# Mutations in a nanobody directed at an Fe-S metabolism associated protein

The starting design was a 113-residue nanobody (VHH) set against a largely helical face of an Fe-S metabolism associated domain-containing protein from Pseudomonadota.

Target sequence: METFSIDYPRVVETFEFLQDWDARYHFITELGEKLENYPDEERIDLYLVPECMSTVYIRAIRGSGGFFTFRGDCDTSTVKGVVAILLAMFNGKTAQEIEEFDADAEFEKLGLFEHLSPSRHVGVYAMVQRVKRQVSAIELTQD

Starting nanobody: DVQLQASGGGSVQAGGSLRLSCVASQNTSNFLVMGWYRQVPGSQRERVALILSLSVLEAGSVEGRFTISRDNAKNSIYLQMNNLKPEDSAVYYCRALYDRSYWGQGTQVTVSS

Backbone model:
Amino acid sequence: METFSIDYPRVVETFEFLQDWDARYHFITELGEKLENYPDEERIDLYLVPECMSTVYIRAIRGSGGFFTFRGDCDTSTVKGVVAILLAMFNGKTAQEIEEFDADAEFEKLGLFEHLSPSRHVGVYAMVQRVKRQVSAIELTQD
Amino acid sequence: DVQLQASGGGSVQAGGSLRLSCVASQNTSNFLVMGWYRQVPGSQRERVALILSLSVLEAGSVEGRFTISRDNAKNSIYLQMNNLKPEDSAVYYCRALYDRSYWGQGTQVTVSS
């Protein structure tokens, strides 16, 4: 199983390289296509983001040393790409770094909110909160 | 560092074809974006075509006459240019995004009426 390899600074650099939104949309779609296959047994309400109009799953995974990785999936290609960007933002961070990270500000800086429908804004905010909630819950179970 | 070597330029009559090649010193499967740009004297470089992992994007100004492709086994990208017009005359550059952006040396394309 191949892990997602692109990090968020590389996403930002690529957006700057591409410059136009037609190219950026193709890049976003490709990021979604590179997400690892999401396990069928994890397609459950625990990992569902119900505020999204598309079917979105996100799972936080705590590694040894307290650094998080993530799985994610979506049934529509553009939103799947947005999920991939979100995961790149949080991948490899500690719980404290994730809690303090302002993902909404980063989506704004990329210009994504300008190029997403208002209903997708709600979904993006919900995905960010789902990540932070899952991470907090996992941390509470650590001794 | 990445080195990009562009070749395949030359002179051709209008309506003709050329195939440009760009060879990278690194495995092109690791590049995020590669592409072709062109420049006439006195103008900025203009994007002609890009290739991502799965997607190909071509500038509207070339009206579907150019096809970009990638052969990762040869660490290369290509630009197949068909039905060339005098306004396609330019220096053509390959460009790639790896750990940062890199430019190749140009190759001259000259299309005569």
């Amino acid at each position: 199983m191949e892990t997602f390899s692109i990090d968020y600074p590389r996403v930002v650099e690529t957006f700057e390289f591409l410059q136009d939104w037609d190219a950026r949309y193709h890049f976003i779609t490709e990021l979604g296509e590179k997400l690892e296959n999401y396990p069928d047994e994890e397609r459950i309400d625990l990992y569902l983001v119900p505020e999204c109009m598309s079917t979105v799953y996100i799972r936080a995974i705590r590694g040894s040393g307290g650094f998080f990785t993530f799985r994610g999936d979506c049934d529509t290609s553009t939103v799947k790409g947005v999920v991939a960007i979100l995961l790149a933002m949080f991948n490899g961070k500690t719980a404290q770094e994730i809690e303090e990270f302002d993902a909404d500000a980063e989506f704004e800086k990329l210009g994504l909110f300008e190029h997403l429908s208002p209903s997708r804004h709600v979904g993006v905010y919900a995905m960010v909160q789902r990540v932070k909630r899952q991470v907090s819950a996992i941390e509470l179970t650590q001794d | 560092d990445v080195q990009l070597q562009a070749s395949g330029g030359g002179s051709v009559q209008a309506g003709g074809s050329l195939r440009l090649s760009c060879v990278a010193s690194q495995n092109t499967s690791n590049f995020l974006v590669m592409g072709w740009y062109r420049q006439v004297p006195g103008s900025q470089r203009e994007r002609v075509a890009l290739i991502l992992s799965l997607s190909v994007l071509e500038a509207g100004s070339v009206e579907g006459r150019f096809t970009i492709s990638r052969d990762n086994a040869k660490n290369s990208i290509y630009l197949q240019m068909n039905n060339l017009k005098p306004e396609d005359s330019a220096v053509y550059y390959c460009r790639a995004l790896y750990d940062r952006s890199y430019w190749g040396q140009g190759t001259q394309v000259t299309v005569s009426s």

Every structure and every verdict on binding came from prediction, not measurement. Residues were numbered sequentially along each chain, without an antibody numbering scheme.

The nanobody's CDR2 lay along the target helix spanning Ala23 to Lys34, with hydrogen bonds converging on Glu30. CDR1 and CDR3 met the helix bearing Arg10, Thr14, Phe17 and Leu18. From the framework, Arg47 formed a salt bridge with target Asp20 and a hydrogen bond to the backbone of target Leu18. Each round mutated the best design so far, the incumbent, and was compared with it.

## Round 1: S55Q

S55Q left predicted affinity about the same and was not kept. Binder Ser55 had rested against target His26 and hydrogen-bonded to Glu30 through both backbone and side chain. Glutamine kept the backbone bond but redirected its side-chain bonding to target Thr29 and the His26 backbone, apparently an even trade.

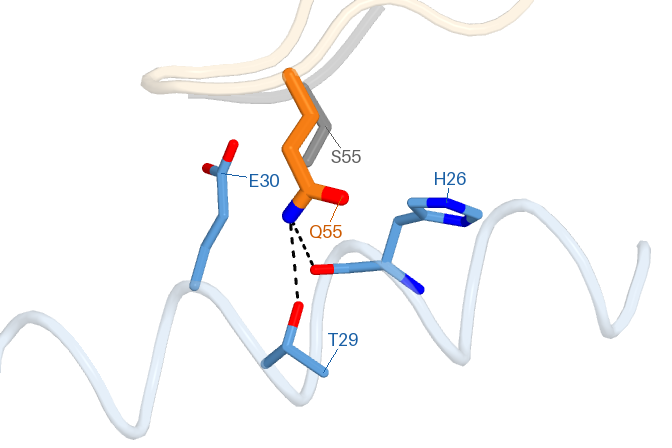
S55Q with target His26, Thr29 and Glu30; the old side chain is gray, the new one orange and the target residues blue. The close-ups each come from a single predicted structure, whose polar contacts are dashed; the text follows the consensus of the predictions, so the two can differ.

## Round 2: L54K

L54K came out ahead in the prediction and became the incumbent. Binder Leu54 had lain against target Glu30 and Glu33, whereas lysine formed a salt bridge with Glu33 and preserved the backbone bond to Glu30. A positive charge probably suited this acidic patch enough to outweigh the loss of binder Ser53's hydrogen bond to target Lys34.

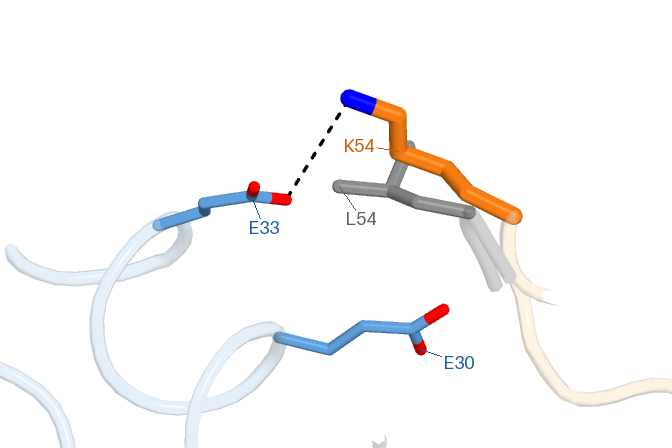
L54K with target Glu30 and Glu33.

## Round 3: V56T + Y98K

With V56T + Y98K, computed binding went down, and both were discarded. Binder position 56 had no steady target contact in either form, and position 98 kept its backbone hydrogen bond to target Arg10. The contacts did not explain the decline, nor could it be assigned to either mutation.

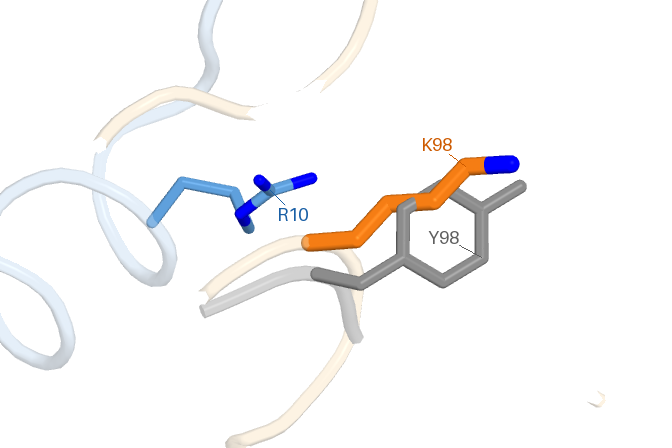
Y98K beside target Arg10.

## Round 4: Y98H

Y98H was computed to be neutral, so the incumbent stood. Histidine, like tyrosine and lysine before it, bonded to target Arg10 through the binder's main chain, an interaction that required no particular one of these side chains.

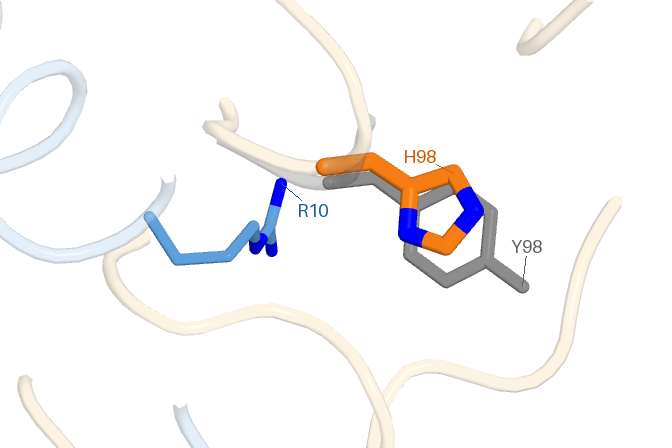
Y98H beside target Arg10.

## Round 5: L32G + L52V

L32G + L52V gave a far poorer predicted binder and was rejected. Binder Leu32 had contacted target Ile6 and Arg10, while binder Leu52 covered His26, Phe27 and Glu30 on the other helix. The mutant could not be placed reliably, leaving its contacts unknown. Trimming both leucines may have removed too much nonpolar surface, and glycine may also have loosened CDR1.

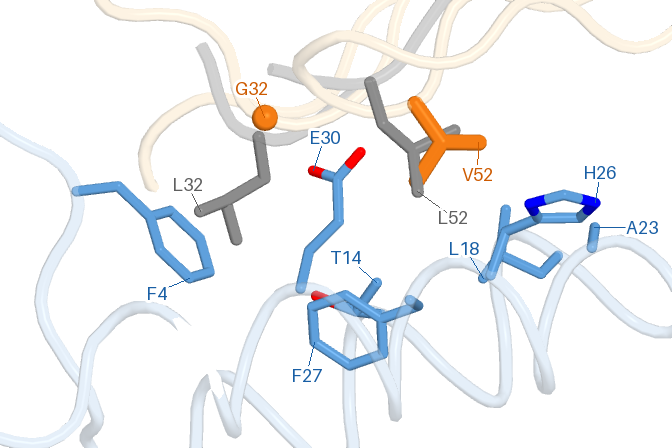
L32G + L52V with target Phe4, Thr14, Leu18, Ala23, His26, Phe27 and Glu30.

## Round 6: L32I + E58Y

L32I + E58Y increased predicted affinity, and both were carried forward. Binder Ile32 stayed against target Arg10 but met Thr14 in place of Ile6. Binder position 58 made no lasting contact before or after. The β-branched isoleucine may have fitted the helix better, or removing a negative charge may have helped CDR2 approach an acidic surface; the round did not separate these possibilities.

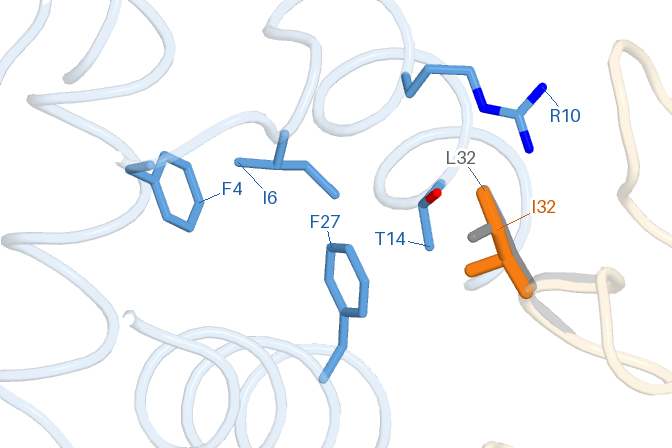
L32I with target Phe4, Ile6, Arg10, Thr14 and Phe27.

## Round 7: R95V + L97Y

R95V + L97Y was computed to be strongly unfavorable and was dropped. Valine still touched target Phe17, as arginine had. Tyrosine retained leucine's contacts with target Thr14 and Phe17, reached Glu13, and hydrogen-bonded to the backbones of Glu13 and Thr14. Binder Ile32, however, lost its contact with Thr14. The larger ring may have crowded CDR1, though losing the arginine could also have mattered.

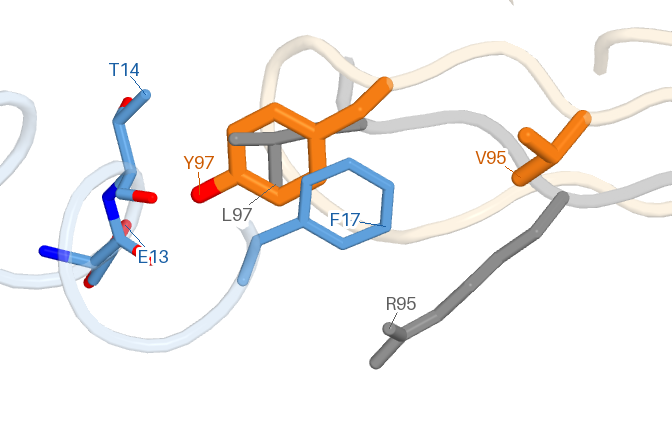
R95V + L97Y with target Glu13, Thr14 and Phe17.

## Round 8: V33L + D99Q

V33L + D99Q came out far behind in the prediction, leaving the incumbent in place. Binder position 33 still lay against target Phe17 and Leu18, and position 99 still only grazed target Arg10 and Glu13. Once again binder Ile32 parted from target Thr14. Extra bulk at position 33 may have shifted CDR1, but an effect of D99Q could not be excluded.

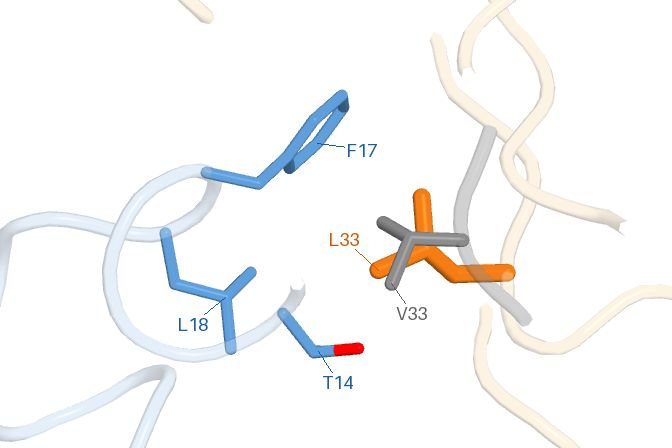
V33L with target Thr14, Phe17 and Leu18.

## Round 9: L57Y + D99E

After L57Y + D99E, predicted affinity decreased sharply, and neither was retained. Binder Leu57 had nestled against target Asp22, Ala23 and His26, while binder Asp99 sat at the fringe of the interface. No dependable arrangement emerged for the mutant. Tyrosine may have been too large for the leucine's site, although it was never tested alone.

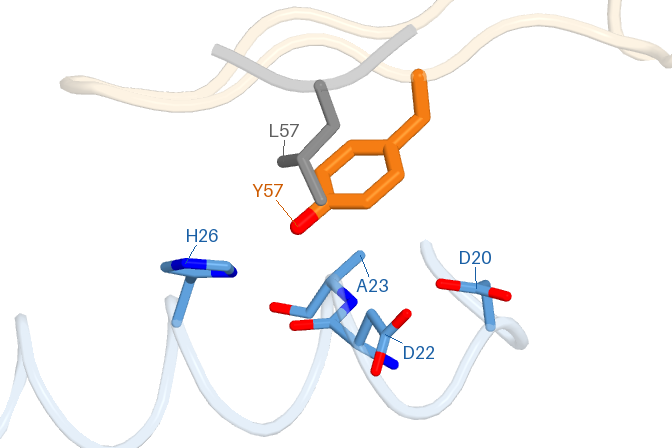
L57Y with target Asp20, Asp22, Ala23 and His26.

## Round 10: R95N

R95N produced a poorer predicted binder, so arginine stayed. Both side chains touched target Phe17, and the contacts gave no clear cause. Arginine's long chain and flat, cationic end may cover an aromatic ring better than a short residue can, a reading also consistent with the valine of round 7.

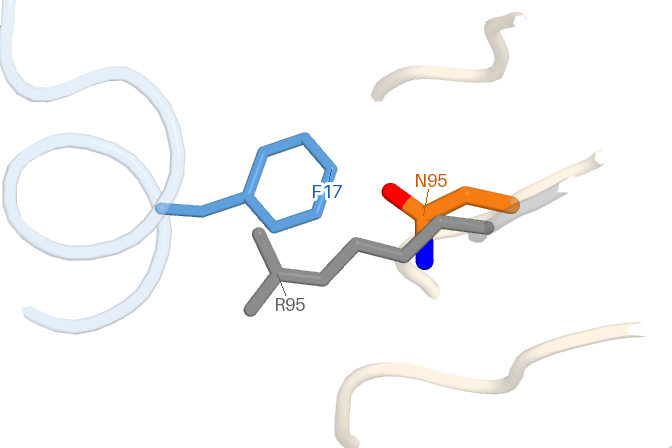
R95N beside target Phe17.

## Round 11: S53E

S53E finished level with the incumbent in the prediction and was set aside. Binder Ser53 had bonded to target Glu30 through both backbone and hydroxyl. Glutamate kept the backbone bond and gained a salt bridge with target Lys34, but brought its negative charge close to Glu30. Attraction and repulsion plausibly cancelled.

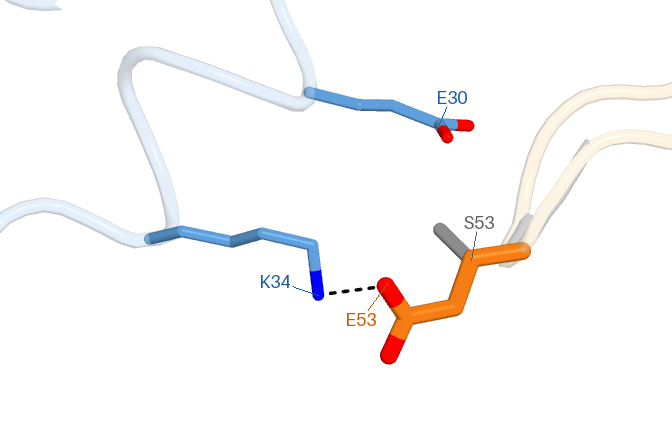
S53E with target Glu30 and Lys34.

## Round 12: S101A

S101A made no appreciable difference to computed binding and was not adopted. Alanine leaned on target Phe17 as serine had, suggesting that the hydroxyl contributed little.

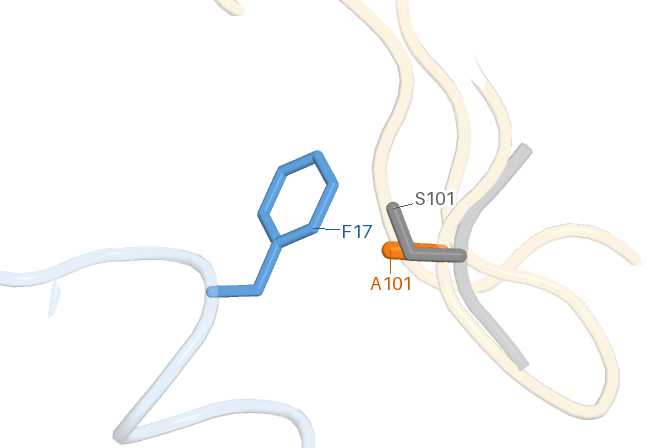
S101A beside target Phe17.

## Round 13: S53N

With S53N, predicted affinity held steady and the incumbent remained. Asparagine gave up serine's side-chain hydrogen bond to target Glu30 but kept the backbone one. Together with S53E, this suggested that binder position 53 acted mainly through its main chain.

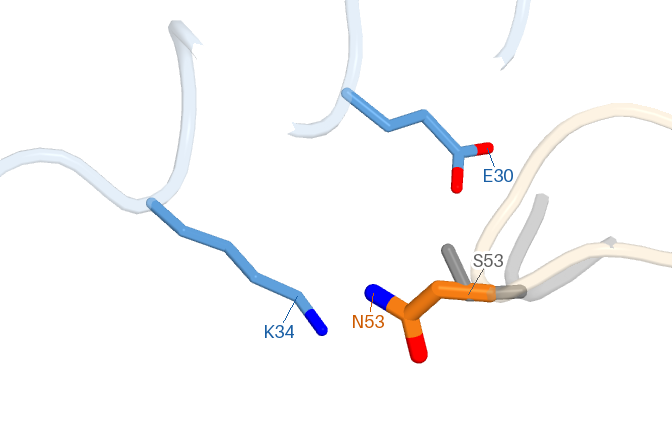
S53N with target Glu30 and Lys34.

## Round 14: V33P

V33P was computed to be favorable and entered the incumbent. Valine had touched target Phe17 and Leu18; proline touched only Phe17, and the surrounding contacts rearranged. Binder Leu50 took up Leu18, while binder Phe31 gained a backbone hydrogen bond to target Arg10 and a contact with target Lys34. Binder Ile32 released Arg10 and Thr14. Proline restricts the backbone and may have held CDR1 in a shape that fitted better overall.

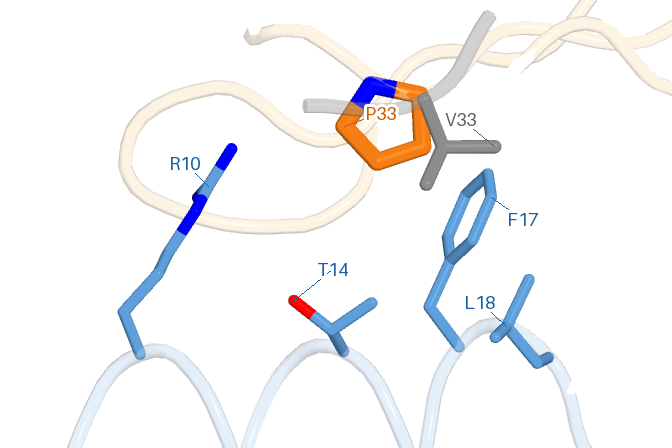
V33P with target Arg10, Thr14, Phe17 and Leu18.

## Round 15: F31Y

F31Y was an equivalent predicted binder and was not taken forward. Tyrosine reproduced phenylalanine's backbone bond to target Arg10 and its packing against Lys34, with no new target partner for the added hydroxyl.

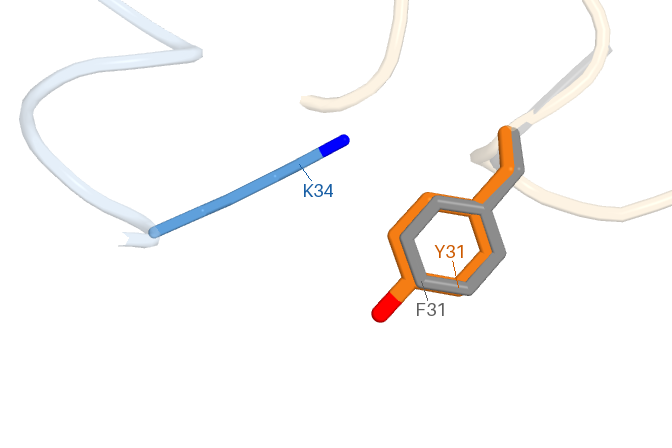
F31Y beside target Lys34.

## Round 16: A96H

A96H sent computed binding down and was rejected. Both residues merely brushed target Phe17, but the neighboring binder Leu97 lost its backbone bond to target Arg10 and its packing against Arg10 and Thr14. The bulkier histidine probably displaced this part of CDR3.

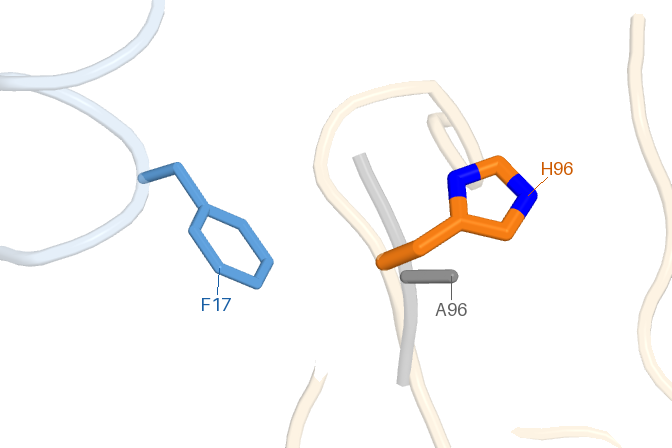
A96H beside target Phe17.

## L32I + V33P + L54K + E58Y

The best design was the incumbent from round 14, which carried L32I + V33P + L54K + E58Y. It came out far ahead of the starting nanobody in the prediction, and its interface was modelled with confidence.

Final nanobody: DVQLQASGGGSVQAGGSLRLSCVASQNTSNFIPMGWYRQVPGSQRERVALILSKSVLYAGSVEGRFTISRDNAKNSIYLQMNNLKPEDSAVYYCRALYDRSYWGQGTQVTVSS

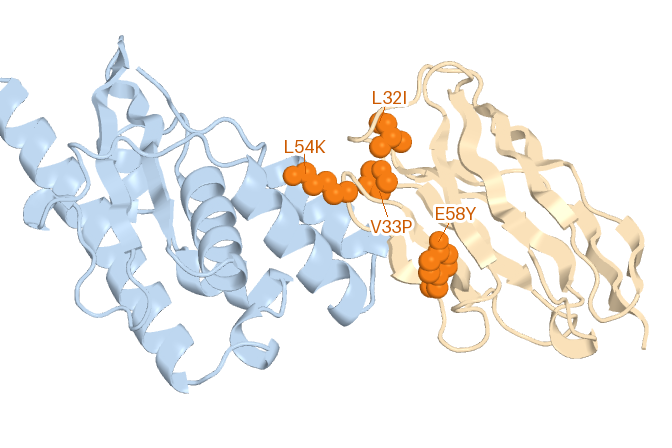
The final complex, with the target pale blue, the binder pale orange and the side chains that differ from the start as orange spheres.

## What the target asked of a binder

On the target's acidic helix, the predictions favored backbone hydrogen bonds from binder positions 53 to 55 onto Glu30, with a lysine at 54 to pair with target Glu33. Positions 53 and 55 tolerated other polar side chains without gain. Binder Leu52 and Leu57 supplied nonpolar packing on either side, and framework Arg47 retained its salt bridge to target Asp20.

Around target Phe17 and Leu18, the preferred binder had a compact proline at 33, a long arginine at 95 and leucines at 50 and 97, with a small alanine at 96. Target Arg10 was held by the backbones of binder positions 31, 97 and 98, and aromatic exchanges at 31 and 98 changed little. Binder Ile32 and Tyr58 were supported only as a pair, and neither made a steady contact in the final model.

The predictions argued against shortening binder Arg95 or enlarging Ala96. They also disfavored paired mutations that shrank positions 32 and 52 or added bulk at 33, 57 or 97, though the individual contributions remained unresolved. Overall, they appeared to reward matched charge and well-fitted loops more than additional hydrogen bonds.